Changing a nanobody against a UPF0033 domain protein

The target is a UPF0033 domain-containing protein from Chloroflexota, and the sequence here may be just one domain of it. The site spans a helical face and the neighbouring strands, and the binder is a 125-residue nanobody.

Target sequence: MDRRQSDRTYQLIGCPDFLSHRKGIPMALKQLDVRGEICPYPMMKTVQALKKLSPADQGLEVITDHAPALETIPTQAARLGYQATIEETGSPEWRITLTRS

Starting nanobody: DVQLVESGGGLVQPGGSLRLSCAASGRTSGIYTMGWFRQAPGKEREFVVAISRSGGTFDAVSLEGRFTISRDNAKNTVYLQINSLRPEDTAVYYCASLNLEFSSSGRPTGGSWYWGQGTLVTVSS

Backbone model:
């Protein structure tokens, strides 16, 4: 496992996964926490993380509190072959789930 | 909900051009980005080009600028101009719309891509 230096994550591709202590589904999605980041960093970090996924990874879950990311991340992910869904998880906080199309 | 209807597909010669249209109707106020994807026989659907709510455009670099998106602001319609057509451009072309959902206070609460039915483009001599 190659850990990259990121703002707040230290797992396989990104932040330490504090949500994993609550163990649940989804399985097989890597997680990226970019809360506290503003343009262009949520999108840039997401693109970098998507490019590092192995063929076995089903996709990426991105946590953001930056509303403009709700357009930029799905659009850039689509260029890399990923579909997106967005769920509100706080105010302001969203989960963007990116899966291979 | 939003409905997307593509038109303009057909048979064209290599080197030719074609313009596809996609009209959005229904709940169009949530549309942020519209774009085009394509799926060739036996291949996965791939991104072609998109235009954001603000007018910025994004394209797949591998398509060498042969694909141009434009928007008619008055009609909720986007167009795909395809130039210098090649046999490998043969595919079903799908219009897509990234739609956001909002609470009564205007806060985004969700969103996803919505898809049209597709229009077939065949490039053959």
């Amino acid at each position: 496992m190659d850990r990259r230096q990121s703002d707040r994550t230290y797992q396989l591709i990104g932040c330490p996964d504090f949500l994993s202590h609550r163990k649940g589904i989804p399985m097989a999605l890597k997680q990226l926490d970019v809360r506290g980041e503003i343009c262009p960093y949520p999108m840039m970090k997401t693109v970098q993380a998507l490019k590092k996924l192995s063929p076995a990874d089903q996709g990426l879950e991105v946590i953001t509190d930056h509303a403009p990311a709700l357009e930029t991340i799905p659009t850039q992910a689509a260029r890399l072959g990923y579909q997106a869904t967005i769920e509100e998880t706080g105010s302001p906080e969203w989960r963007i789930t990116l899966t291979r199309s | 909900d939003v409905q997307l209807v593509e038109s303009g597909g057909g048979l064209v010669q290599p080197g030719g051009s074609l313009r596809l249209s996609c009209a959005a109707s229904g709940r169009t106020s949530g549309i942020y980005t519209m774009g085009w994807f394509r799926q060739a026989p036996g291949k996965e659907r791939e991104f072609v080009v998109a235009i954001s709510r603000s007018g910025g455009t994004f394209d797949a670099v591998s398509l060498e600028g042969r694909f141009t998106i434009s928007r008619d602001n008055a009609k909720n319609t986007v167009y795909l101009q395809i130039n210098s057509l090649r046999p490998e451009d043969t595919a079903v072309y799908y219009c897509a719309s990234l739609n956001l959902e909002f609470s009564s206070s205007g806060r985004p609460t969700g969103g996803s891509w919505y898809w049209g039915q597709g229009t077939l483009v065949t490039v053959s001599s």

On the target, the helical part of the site runs from L70 to R79, while the strands supply Q83 through E88 and W94. Numbering is sequential along each chain and follows no antibody scheme. All structures and outcomes here are model predictions, not experimental measurements. Each variant is built on the current lead, initially the starting nanobody, and compared with it.

With Y32K, in CDR1, computed binding goes down sharply. The tyrosine rests against target E71, and a lysine might seem a natural partner for that acid, but the model finds no convincing placement for the variant. A positive charge alone apparently does not replace the ring.

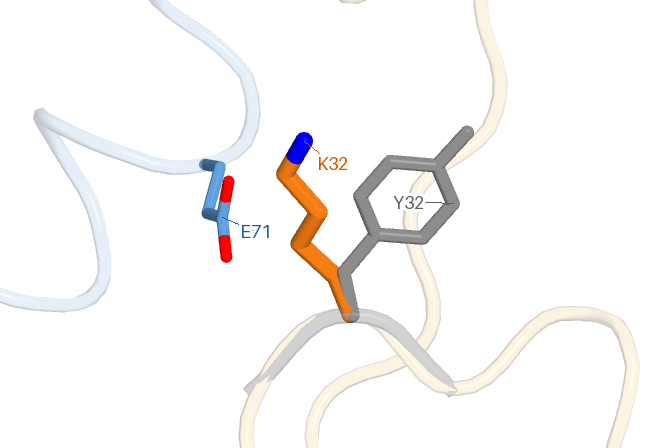
Y32K beside target E71, overlaid on the earlier pose, with the old side chain gray, the new one orange and target residues blue. Here and below, any dashes link polar atoms that lie close in one sampled model; the text counts only contacts that most of the models share.

Next door, T33R makes predicted binding much weaker. The threonine hydrogen-bonds to target E71, whereas with arginine the complex is no longer reliably modelled. There may be too little room here for so long a side chain.

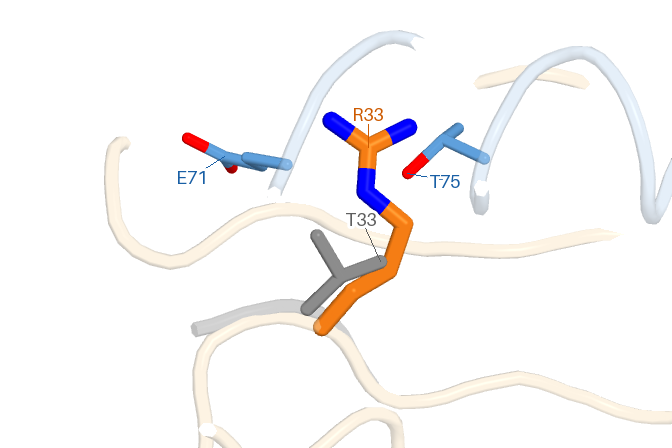
T33R with target E71 and T75.

L98F, in CDR3, is predicted to be advantageous and becomes the current lead. Leucine touches target E71 and P74; phenylalanine keeps P74, leaves E71 and reaches A84 and I86 on the strand. The larger ring plausibly fills the nonpolar space between helix and strand. Binder T33 also switches its hydrogen bond from target E71 to T75.

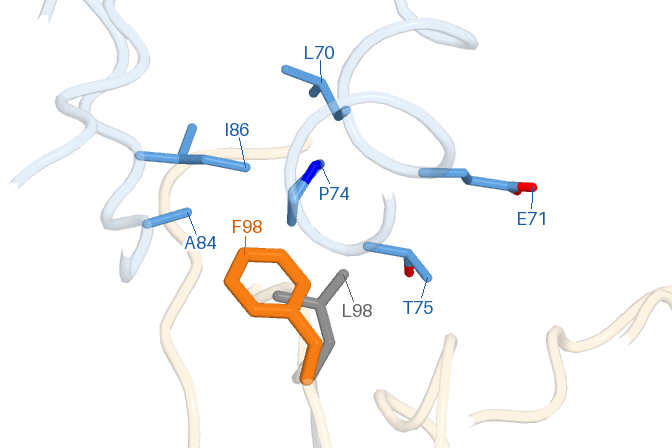
L98F among target L70, E71, P74, T75, A84 and I86.

Predicted affinity is higher with N99V, which is carried forward too. Neither asparagine nor valine makes a lasting target contact at this CDR3 position, although binder W115 now meets target Q83. An effect on the loop's shape is possible, but the contacts do not establish the cause.

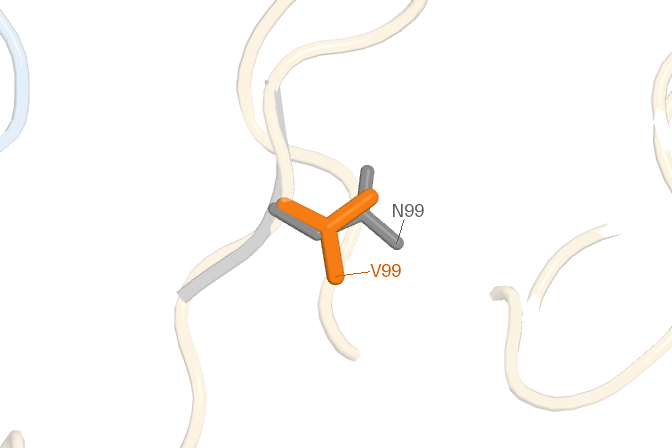
N99V, with no target residue close enough to be drawn.

Back in CDR1, Y32R improves predicted binding and joins L98F + N99V in the current lead. Arginine lies against target E71, as tyrosine did. Around it, binder T33 regains its hydrogen bond to E71 and packs against target T75, and the backbone of binder R53 bonds to E71, while the W115 contact disappears. Arginine's flat, charged end may stand in for a ring better than lysine can, though lysine was tested before the CDR3 changes.

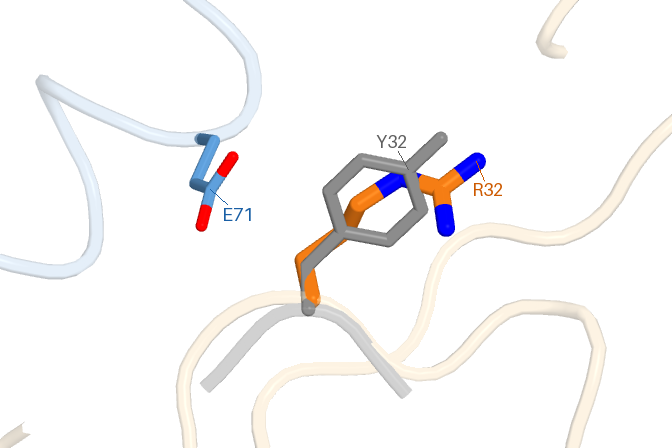
Y32R beside target E71.

F98G is predicted to be severely damaging. Glycine removes the ring that bridges target P74, A84 and I86, and no dependable binding geometry remains. An empty space and a more flexible backbone could both contribute.

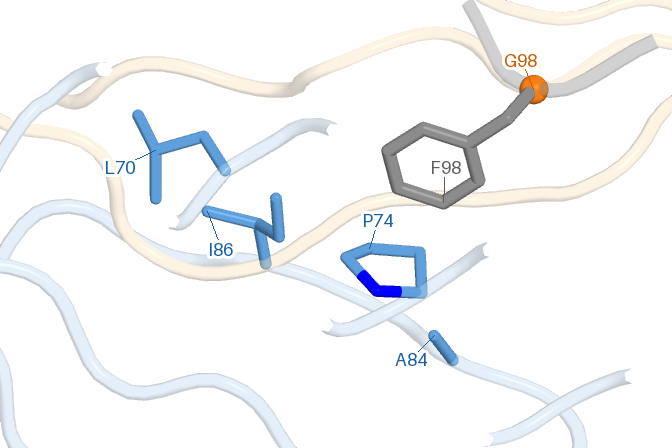
F98G overlaid on the earlier pose, with target L70, P74, A84 and I86.

For T33I, predicted binding is reduced. Isoleucine is branched like threonine and fits against target E71, P74 and T75, but has no hydroxyl to bond with E71 and T75. Binder R53 also loses its bond to E71, and binder F58 its contact with target Q76. New contacts from binder W113 and W115 to target Q83 do not compensate, suggesting that this part of the helix prefers a small polar partner.

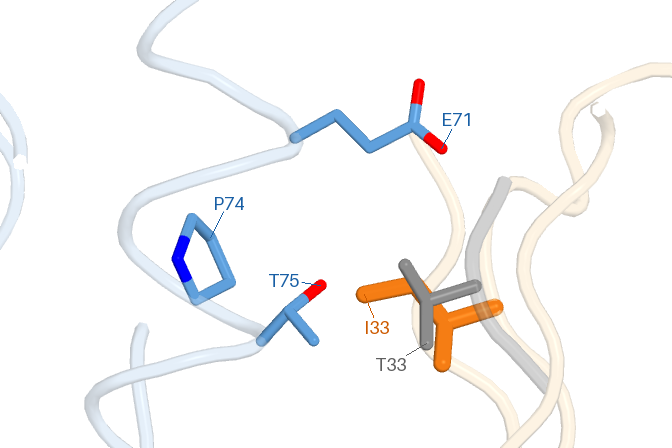
T33I with target E71, P74 and T75.

The reversion F98L leaves predicted binding essentially unchanged, and the current lead keeps phenylalanine. Leucine gives up target A84 and I86 and again touches E71 and P74, while binder W113 picks up a contact with P74. The ring's earlier advantage therefore seems to depend on context, since binder positions 32 and 99 now differ.

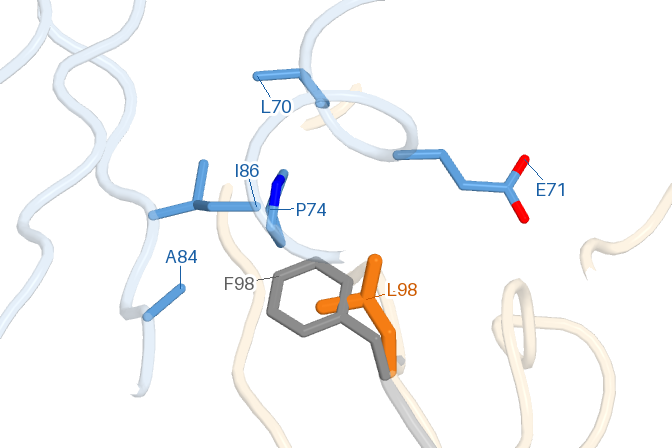
F98L among target L70, E71, P74, A84 and I86.

T33D sends computed binding far down. Threonine's hydrogen bonds to target E71 and T75 give way to a complex the model cannot place with confidence. Aspartate is about the same size, so repulsion from the E71 carboxylate is a likely reason.

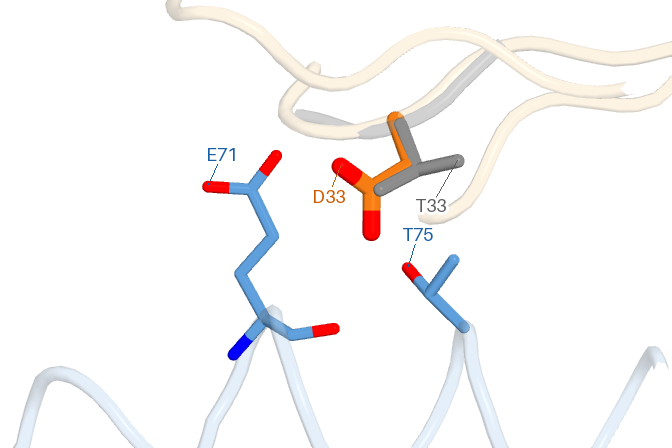
T33D overlaid on the earlier pose, with target E71 and T75.

With W113L, late in CDR3, predicted affinity is much lower. The tryptophan spans target A78 on the helix and Q83 and A84 on the strand, whereas the leucine variant has no well-defined docking. Leucine is hydrophobic too, but probably too small to cover that surface.

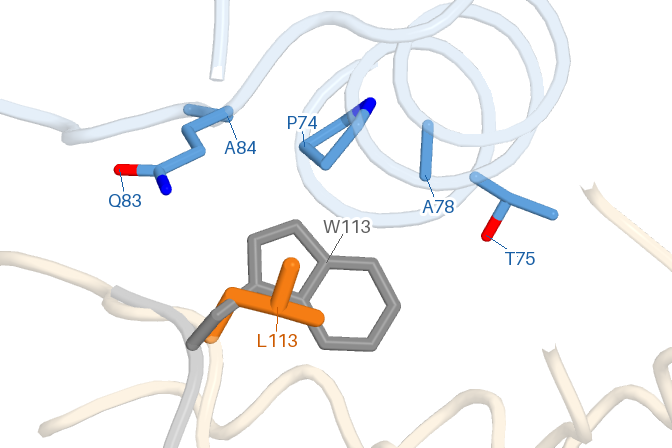
W113L among target P74, T75, A78, Q83 and A84.

P108F, also in CDR3, greatly reduces predicted binding. Proline nestles against target L70 and W94 while its backbone hydrogen-bonds to W94. Phenylalanine yields no trustworthy arrangement, perhaps because it both crowds the spot and releases the backbone restraint that proline supplies.

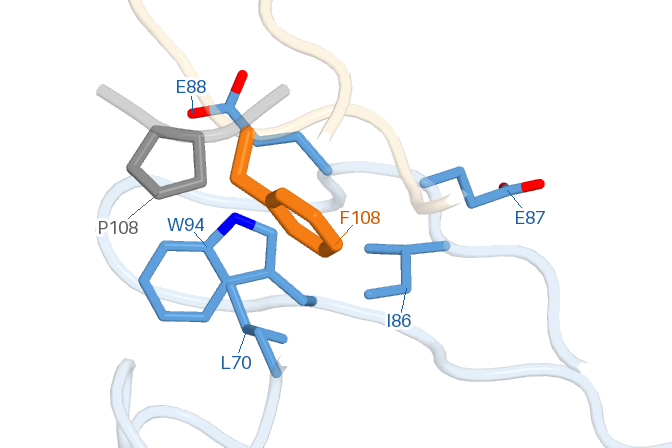
P108F overlaid on the earlier pose, with target L70, I86, E87, E88 and W94.

Predicted binding is far weaker with W113Y. Tyrosine retains the contacts with target A78, Q83 and A84, and even adds packing against P74 and a hydrogen bond to its backbone. Elsewhere, however, binder T33 loses its bond to target E71 and its packing against T75, and binder F58 loses target Q76. The smaller ring may seat the nanobody differently, though these contacts hardly explain so large a drop.

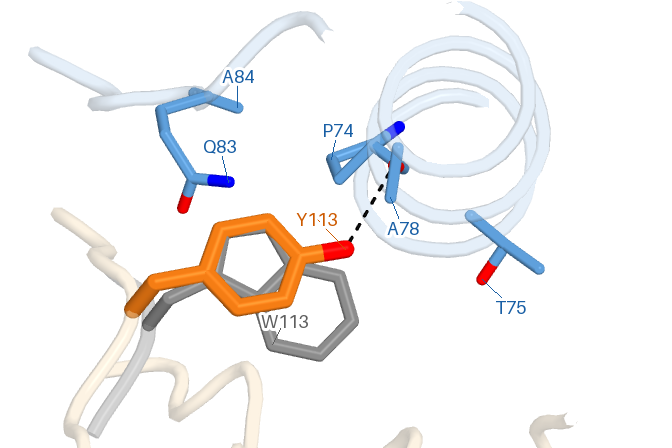
W113Y among target P74, T75, A78, Q83 and A84.

G111Y is predicted to be highly damaging. This CDR3 glycine makes a main-chain hydrogen bond with the backbone of target I86, and with tyrosine the binding mode becomes uncertain. So close an approach to the strand may leave no room for a ring, or may need backbone angles that suit glycine.

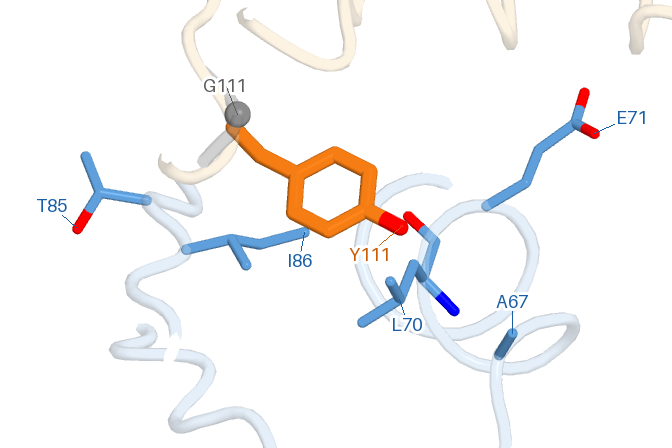
G111Y overlaid on the earlier pose, with target A67, L70, E71, T85 and I86.

Nearby, T109E is predicted to be tolerated, with no clear gain, and is not carried forward. The backbone-to-backbone hydrogen bond with target E88 survives, although the new carboxylate sits near that acid and binder R107 stops packing against it. This position appears to work mainly through its main chain.

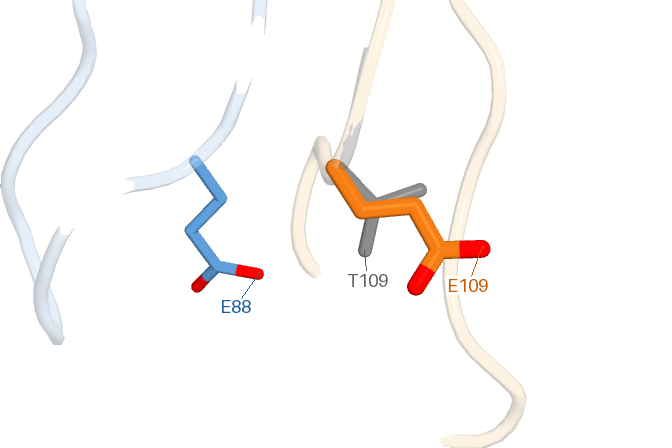
T109E beside target E88, with the old binder overlaid on the new pose.

Computed binding goes down steeply with F98Y. The tyrosine hydrogen-bonds to the backbone of target L70 and still touches P74, but no longer A84 or I86, and binder T109 loses its backbone bond with target E88. Accommodating the hydroxyl seems to cost CDR3 part of its hold on the strand.

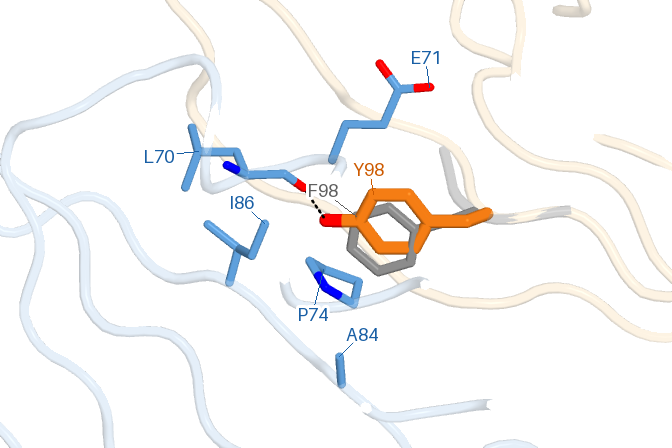
F98Y among target L70, E71, P74, A84 and I86.

L100S, in CDR3, gives a much lower predicted affinity. The leucine makes a hydrophobic contact with target L70, and with serine the model settles on no reliable complex. A small polar side chain presumably cannot cover that patch.

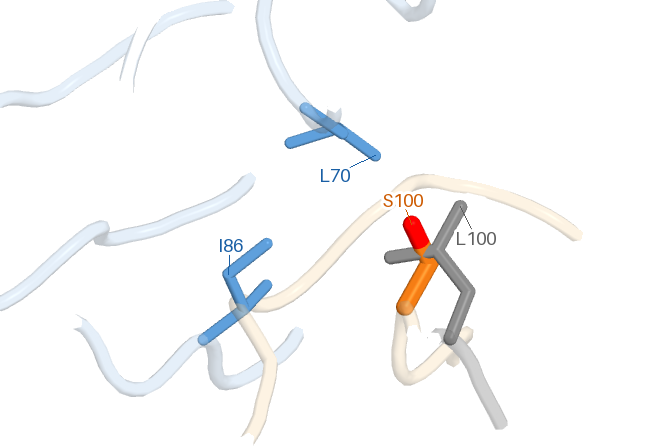
L100S overlaid on the earlier pose, with target L70 and I86.

With S112N, predicted binding is about the same, so the current lead stands. Either residue at this CDR3 position only grazes target A84 and T85. Binder W115 regains target Q83, while binder T33 and R53 lose their hydrogen bonds to target E71, a hint that those two bonds are not indispensable.

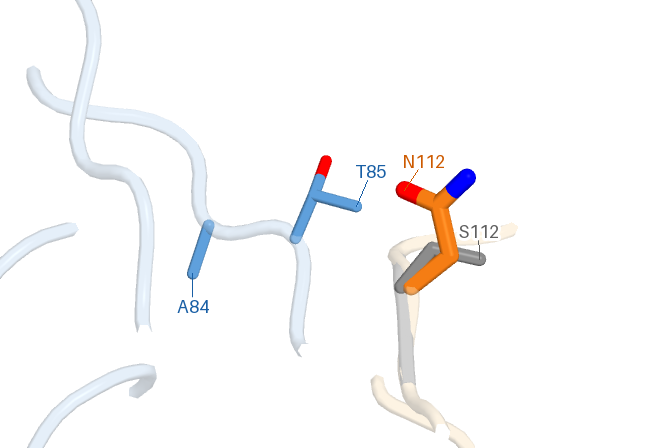
S112N with target A84 and T85.

The best design overall is Y32R + L98F + N99V, with a confidently modelled interface and much stronger predicted binding than the starting nanobody.

Final sequence: DVQLVESGGGLVQPGGSLRLSCAASGRTSGIRTMGWFRQAPGKEREFVVAISRSGGTFDAVSLEGRFTISRDNAKNTVYLQINSLRPEDTAVYYCASFVLEFSSSGRPTGGSWYWGQGTLVTVSS

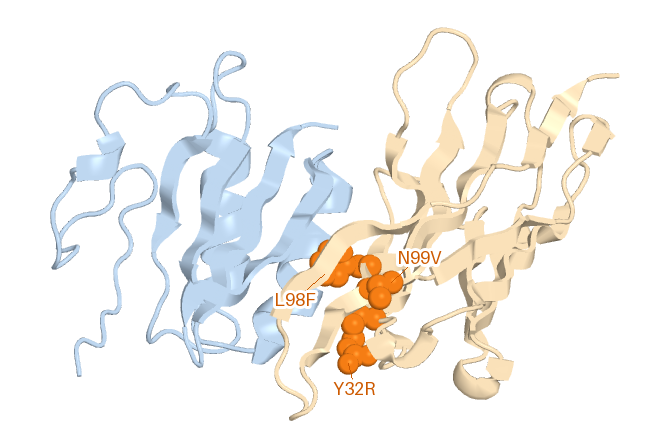
The whole final complex, with the target pale blue, the binder pale orange and the side chains of Y32R + L98F + N99V as orange spheres.

For this target, the predictions favor a CDR3 that lays nonpolar side chains across the helix and strands. Binder position 98 wants phenylalanine or leucine against target P74, and neither glycine nor tyrosine. Binder L100 covers target L70, binder P108 fits against target L70 and W94, and binder W113 spans target A78, Q83 and A84, where leucine and tyrosine are poor substitutes. The same loop pairs its backbone with target I86 and E88 through binder G111 and T109, beside a salt bridge from binder R107 to E88. The glycine is best kept, while positions 109 and 112 accept the polar replacements tried, and valine is preferred to asparagine at 99 despite having no steady contact.

Along the helix, the predictions favor arginine at binder position 32 against target E71, at least alongside the CDR3 changes, and threonine's small, hydrogen-bonding side chain at 33, facing target E71 and T75. Binder F47, F58 and D59 meet the helix from target T75 to R79 but remain untested. The things to avoid are lysine at binder position 32, a charged or purely hydrophobic residue at 33, bulky rings at 108 and 111, and smaller side chains at 100 and 113.